Designing a minibinder for a Budvicia aquatica protein

A tyrosine on one of the target's strands stands out at this site, with a strand, a loop and a helix of the starting binder all gathered around it. The target is a predicted transcriptional regulator from Budvicia aquatica, or possibly one domain of it, and the binder has 68 residues. Every structure and binding effect here is a computed estimate, not a measurement.

Target sequence: MVRCYLSRMMGERKLKIADVSRATKLPRSTITMLYKETAAQVDFSVVEKLCHYFECHIGDLFEYQRTPSHEQWIREKGRKVTKKLGYWTMHGD

Starting binder: MERMVFRAGPVEILIEYTGKGEVRLWVLREADDPEEVLRALRRAYRVAKRRYPNARVFMPLENYPPNQ

The two are predicted to dock like this:
């Protein structure tokens, strides 16, 4: 799904979890879960704060990765949601 | 609960407001280029924050939604 490279970014800069937590004002537990890649989801505001701190793009810190199970889930969820709900489609410009 | 679909090129993102002050983003349709998916997620986040300014907006990191 989405891979987080926080541990690599910190290693390249010789930063510890406490350093990042202090500088970003994010809880140490939040940084730890991203560092260890044990988080199931991430608050997008955390993503923005980390990208600001590291002066990087979201694609430098995260990578979207396909898996067969995820692709199957995406197709099933998308078909159900779009068809059943009749939601308006929004274009991001 | 409210739901809308955000489209950016080939990418489709579900924006799902839970009614508990949380919005979840889900990738419904991928692009061949993974960076397009990430850009669409960030744009969907901005749409969600404008619609629900007090909500926390989450991007899933795991391959599956939680079990029941």
């Amino acid at each position: 799904m989405v891979r987080c490279y926080l541990s690599r970014m910190m290693g390249e800069r010789k930063l510890k979890i406490a350093d990042v937590s202090r500088a970003t004002k994010l809880p140490r537990s939040t940084i730890t879960m991203l560092y260890k890649e044990t988080a199931a989801q991430v608050d997008f505001s955390v993503v923005e704060k980390l990208c600001h701190y590291f002066e990087c793009h979201i694609g430098d810190l995260f990578e979207y990765q396909r898996t067969p199970s995820h692709e199957q889930w995406i197709r099933e969820k998308g078909r159900k949601v779009t068809k059943k709900l009749g939601y308006w489609t929004m274009h991001g410009d | 609960m409210e739901r809308m679909v955000f489209r950016a090129g080939p990418v489709e993102i579900l924006i799902e407001y839970t009614g508990k002050g949380e919005v979840r983003l889900w990738v419904l349709r991928e692009a061949d280029d993974p960076e397009e998916v990430l850009r669409a997620l960030r744009r969907a986040y901005r749409v969600a924050k404008r619609r629900y300014p007090n909500a926390r907006v989450f991007m899933p990191l795991e391959n599956y939604p939680p079990n029941q």

Each variant is compared with the baseline, the best design up to that point. All mutations are in the binder.

What does L41F, in the binder's helix, do? It is predicted to boost binding. Leucine only grazes target F44, while phenylalanine lightly touches target V2, F44 and Y64. The larger ring may fill this hydrophobic space better, though such faint contacts explain little. L41F joins the baseline.

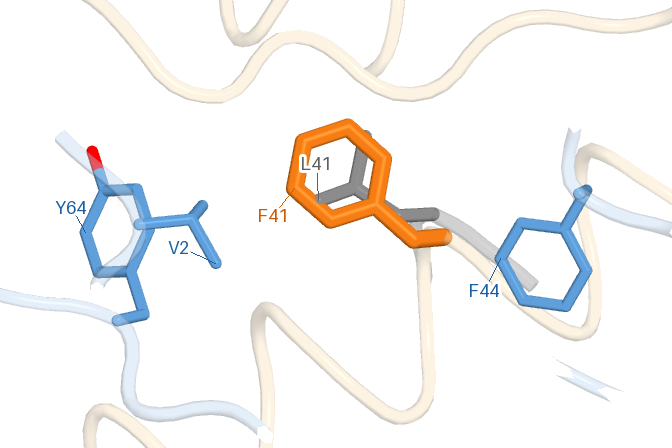
L41F near target V2, F44 and Y64, with the old side chain in gray, the new one in orange and target residues in blue. Throughout, dashed lines are the polar contacts of just the one model drawn; the description keeps to bonds found in a majority of the models.

How does N63D, in the loop after the binder's last strand, fare? It is expected to help. Asparagine rests against target H70. Aspartate keeps that contact and hydrogen-bonds to target T67, S69 and the backbone of M1, while binder V27 and L28 gain contacts with target H70 and W73. A carboxylate is a strong hydrogen-bond acceptor, which probably suits this pocket of donors. N63D is carried forward.

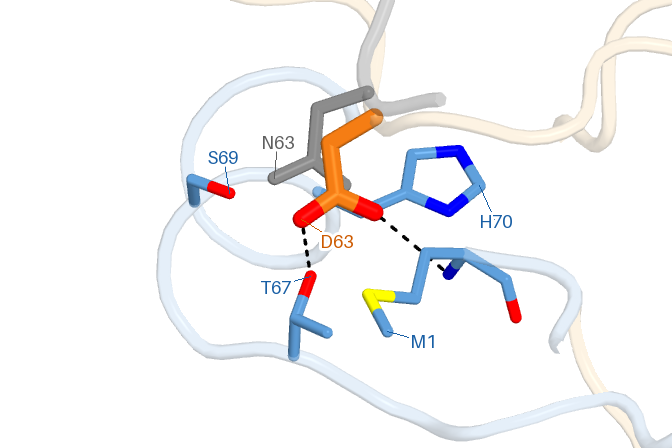
N63D with target M1, T67, S69 and H70.

What happens with E30P, in the loop before the helix? The change is predicted to be neutral. Glutamate hydrogen-bonds to target Y64 and forms a salt bridge with R66, but also lies near the like charge of E71. Proline gives up the polar contacts and still leans on target Y64 and I74. Less repulsion and a stiffer loop may offset the loss. The baseline keeps E30.

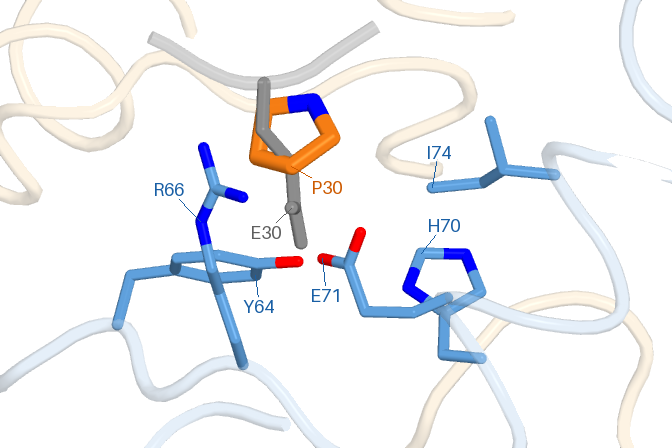
E30P with target Y64, R66, H70, E71 and I74.

What about L61F, just after the last strand? It is predicted to be severely damaging. Leucine nestles among target V2, A39, A40, Q41, V42 and F62, with backbone hydrogen bonds to V2 and A40. With phenylalanine, no reliable binding position emerges, so contacts cannot show what changes. The baseline stands.

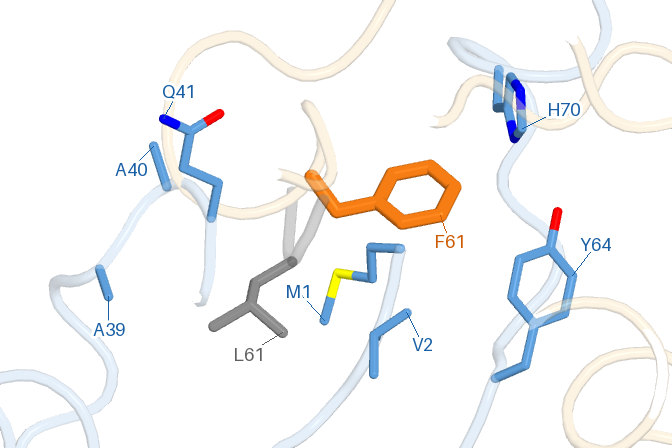
L61F overlaid on the earlier design's pose, with target M1, V2, A39, A40, Q41, Y64 and H70.

How does V37I, in the helix, compare? This variant is predicted to bind far more weakly. Valine lies against target Y64, whereas the isoleucine variant cannot be placed with confidence. There may be little room for an extra carbon beside the ring. V37 stays.

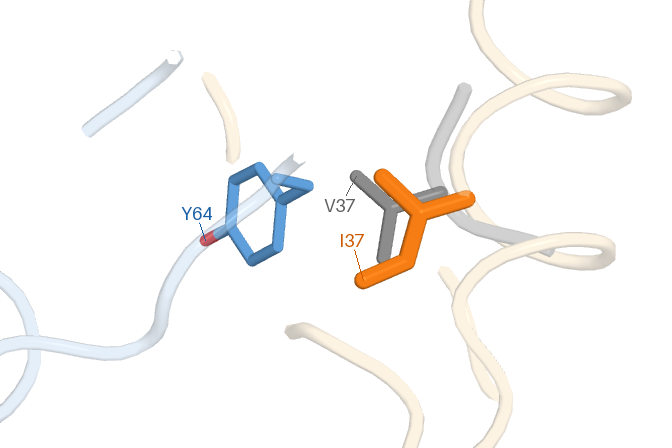
V37I beside target Y64, overlaid on the earlier design's pose.

What is the effect of E62Q, in the binder's final loop? It is predicted to be tolerated, with no clear gain. Both residues touch target A40 and share a backbone hydrogen bond with it, suggesting that the charge matters little. The baseline is unchanged.

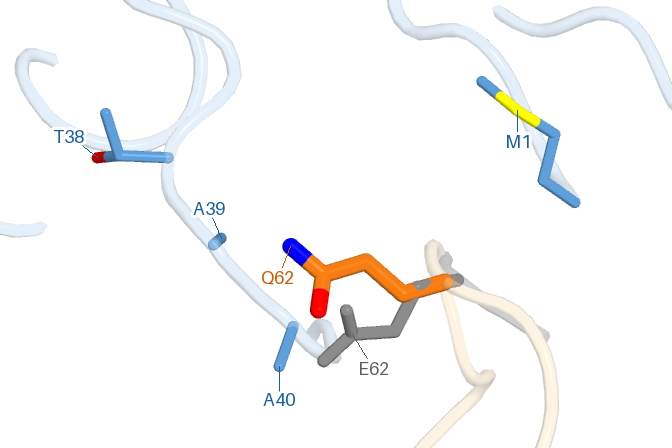
E62Q with target M1, T38, A39 and A40.

And what does E62F do at the same position? It is expected to hurt. Phenylalanine loses the backbone bond to target A40 and only brushes A40 and M1, while binder V27 loses its hold on target H70. A bulky ring may shift the loop in a way that the slimmer glutamate and glutamine do not. E62 stays.

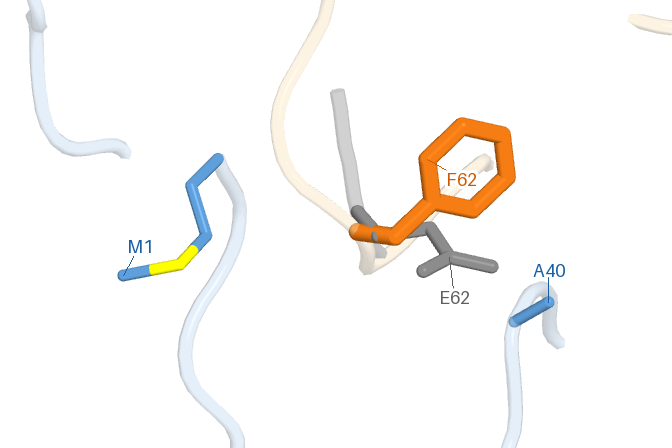
E62F with target M1 and A40.

What comes of R7H, in the first strand? Binding is predicted to be about the same. Arginine has no consistent partner in this baseline, while histidine touches target T89 and H91 and forms backbone bonds with M90 and G92. These added contacts with the target's tail bring no evident benefit, and R7H is not adopted.

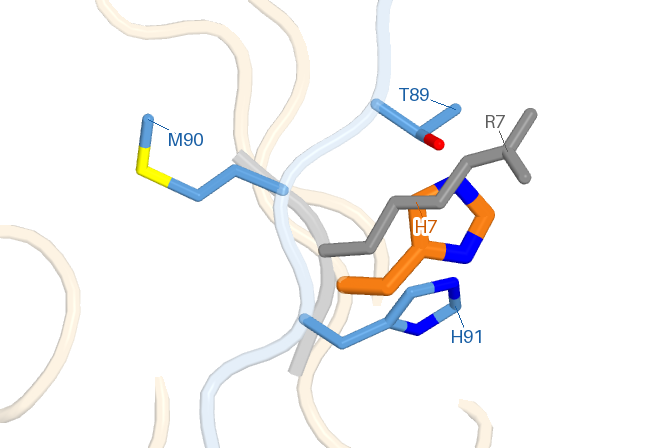
R7H with target T89, M90 and H91.

How does E12D+A31P+V37Q, spanning the second strand, a loop and the helix, fare? The combination is predicted to be strongly deleterious. Binder position 12 trades a faint touch on target T82 for a hydrogen bond to Y87. Position 31 keeps its backbone bond to target R66, and position 37 still meets target Y64, although binder P34 no longer does. A polar glutamine may suit that ring poorly, but no single mutation can be blamed. None is kept.

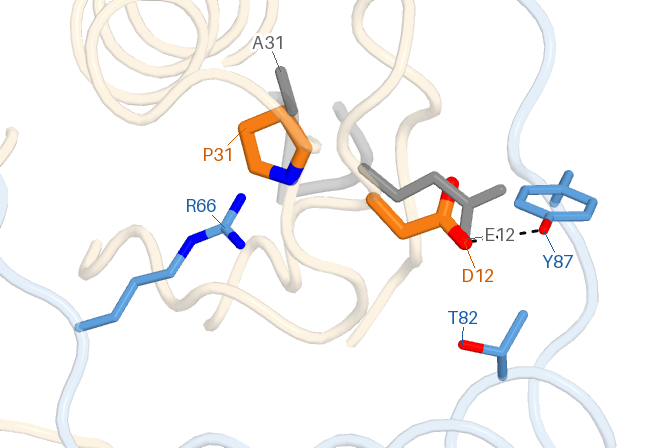
E12D and A31P with target R66, T82 and Y87.

What happens with E12T+P34I+L61N, in the second strand, helix and final loop? This set is expected to hurt greatly. In the baseline, binder E12 grazes target T82, P34 rests on target Y64, and L61 sits between target V2, V42 and F62. The variant has no dependable modelled arrangement. Putting a polar asparagine in a hydrophobic pocket is one plausible cause, though the other mutations may contribute. The baseline holds.

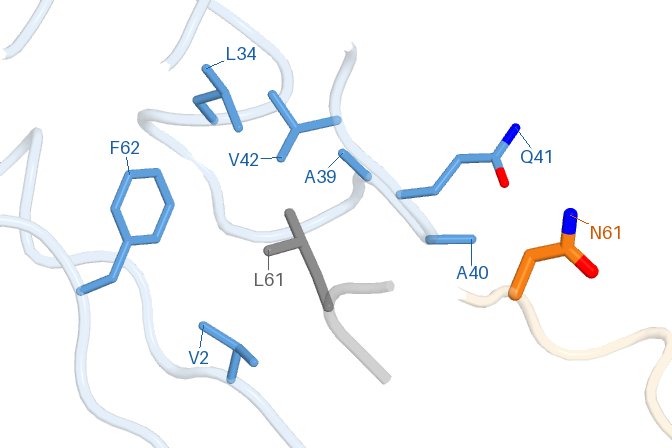
L61N overlaid on the earlier design's pose, with target V2, L34, A39, A40, Q41, V42 and F62.

What does E35L+V47A+L61F, in the helix and final loop, do? This variant is predicted to bind more tightly. Binder E35 only skims target G59, whereas L35 settles against target H57. V47 has no steady partner, and A47 just reaches target W88. F61 keeps leucine's contacts and backbone bonds and extends to target C4 and L34, apparently filling the pocket more deeply. Since L61F alone is predicted to be very damaging, its effect seems to depend on one or both helix mutations, and the gain belongs to the set. All three enter the baseline.

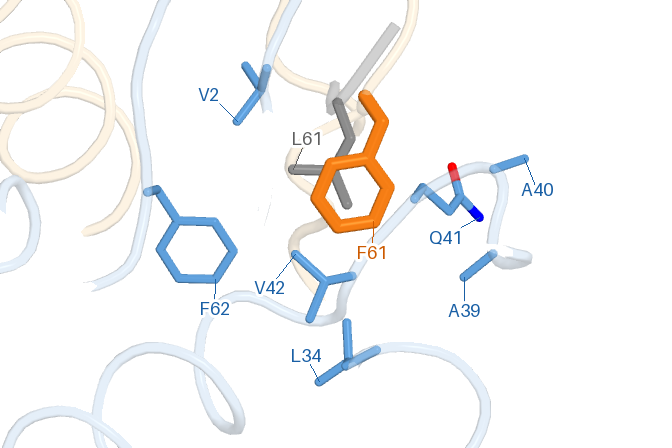
L61F with target V2, L34, A39, A40, Q41, V42 and F62.

How does R3K+M4Y+R29H, in the first and third strands, compare? It is predicted to diminish binding sharply. Binder R3 and M4 lie against target L85 and W88, respectively, and R29 grazes target I74. The variant yields no trustworthy complex. Flexible methionine may fit the tryptophan better than a rigid tyrosine does, but the effects cannot be separated. The set is dropped.

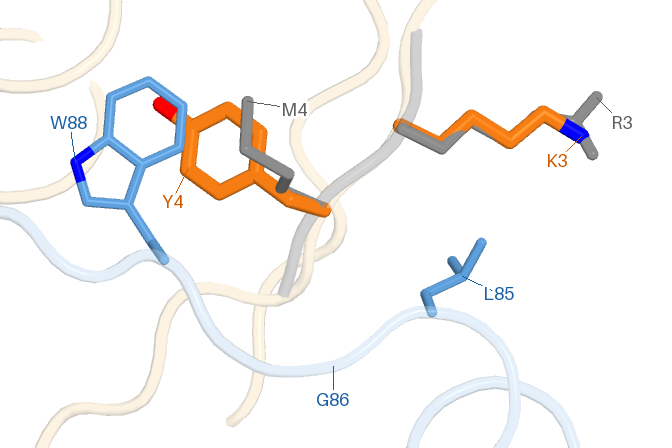
R3K and M4Y overlaid on the earlier design's pose, with target L85, G86 and W88.

What about A31R, in the loop before the helix? Its predicted effect is neutral. Alanine's backbone hydrogen-bonds to target R66, while arginine scarcely touches that residue. Binder E30 loses its hydrogen bonds to target Y64 and H70, and binder D32 comes to rest against R66, so the loop seems able to rearrange at little cost. A31 stays.

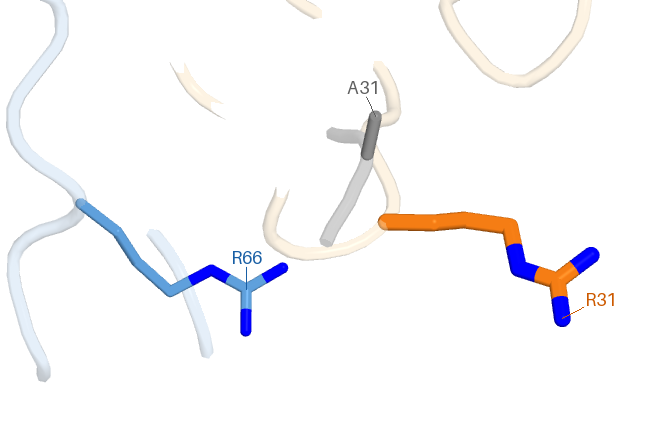
A31R beside target R66.

What is the effect of E12K, in the second strand? It is predicted to be highly damaging. In the current baseline, glutamate hydrogen-bonds to target T82 and Y87, but with lysine the binder finds no convincing position. Lysine reverses the charge and cannot accept hydrogen bonds from those hydroxyl groups, which may explain the loss. E12 is retained.

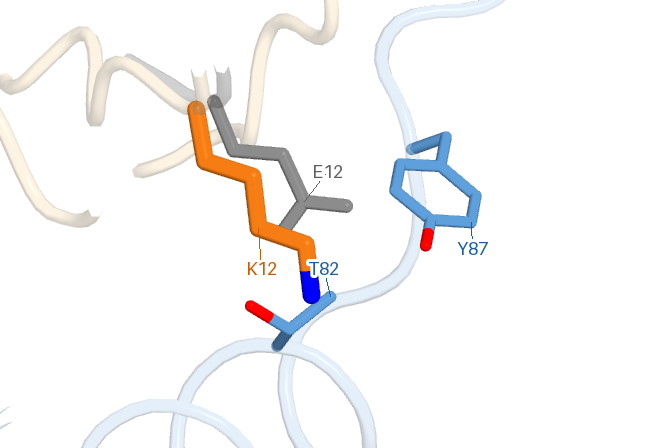
E12K overlaid on the earlier design's pose, with target T82 and Y87.

How does P34Y+R39Y+R50N, all in the helix, fare? Much weaker binding is predicted. Binder P34 sits on target Y64, while R39 only brushes target H57, and R50 target M90 and H91. The variant's placement is too uncertain to show new contacts. Replacing compact proline with tyrosine might crowd target Y64, but that change is not tested alone. The baseline remains.

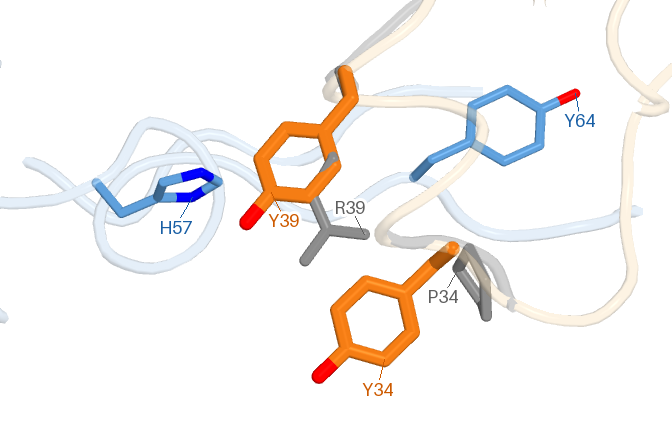
P34Y and R39Y overlaid on the earlier design's pose, with target H57 and Y64.

What comes of V5A, in the first strand? It is predicted to be tolerated, leaving binding about level. Alanine loses valine's packing against target T82, L85 and Y87 but keeps the backbone bond to W88. Strand pairing may count for more than the side chain here. The baseline keeps V5.

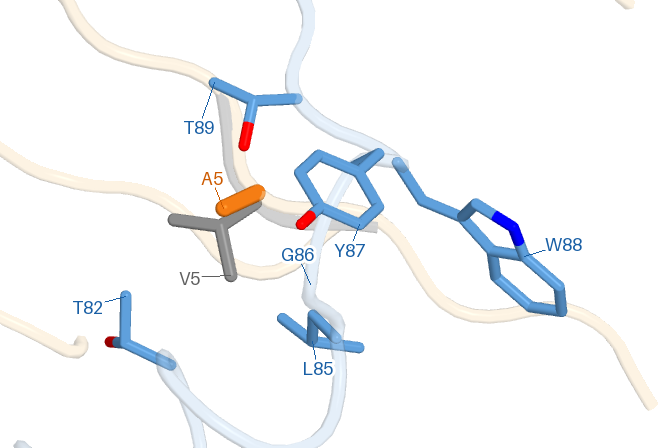
V5A with target T82, L85, G86, Y87, W88 and T89.

What does E30I, in the loop before the helix, do? It is expected to hurt badly. Glutamate here hydrogen-bonds to target Y64 and H70 and pairs with R66, while the isoleucine variant has no credible modelled fit. Lost charge is probably not the whole reason, since proline is predicted to be neutral in an earlier baseline. Isoleucine's branched shape may suit the loop poorly. E30 stays.

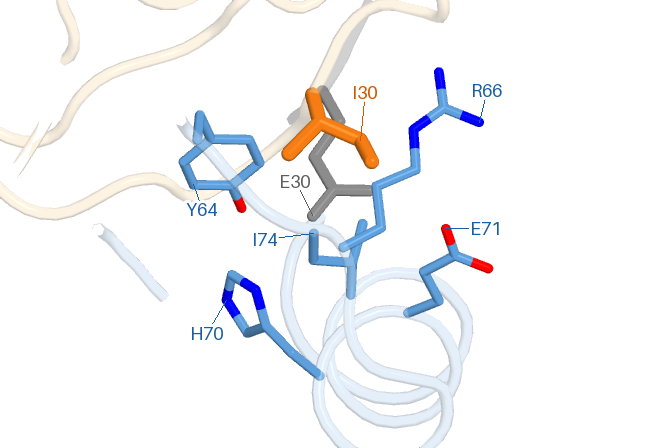
E30I overlaid on the earlier design's pose, with target Y64, R66, H70, E71 and I74.

The best design overall carries E35L+L41F+V47A+L61F+N63D. It has a confidently modelled interface and is predicted to bind far more tightly than the starting binder.

Final binder: MERMVFRAGPVEILIEYTGKGEVRLWVLREADDPLEVLRAFRRAYRAAKRRYPNARVFMPFEDYPPNQ

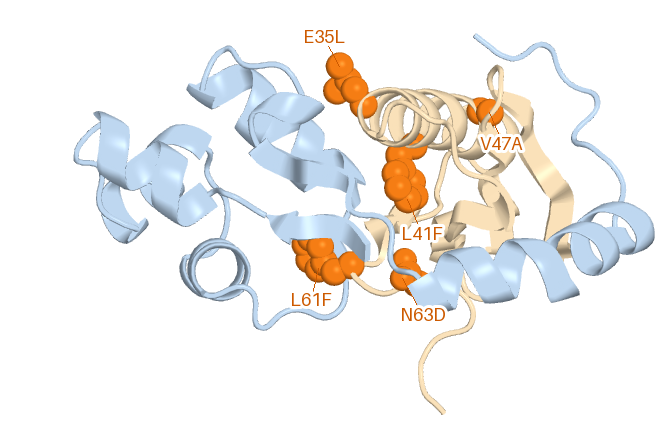
The whole final complex, with the target in pale blue, the binder in pale orange and side chains that differ from the start as orange spheres.

The predictions favor a binder whose last strand pairs with the backbone of target V42 and F44 through M59 and V57, followed by a hydrophobic anchor at position 61. Leucine serves there, and phenylalanine is favored only in the company of L35 and A47. They also favor phenylalanine at binder position 41, against target F44, and aspartate at 63, hydrogen-bonding near target M1, T67 and H70.

Around target Y64, the modelled preference is for compact nonpolar residues such as binder P34 and V37, with glutamate, or possibly proline, at 30. Binder E12 supplies a hydrogen-bond acceptor for target T82 and Y87, while positions 5, 7 and 31 accept the single substitutions tried. The predictions argue against isoleucine at 30 or 37, lysine at 12, phenylalanine at 62, and phenylalanine at 61 without the accompanying helix mutations.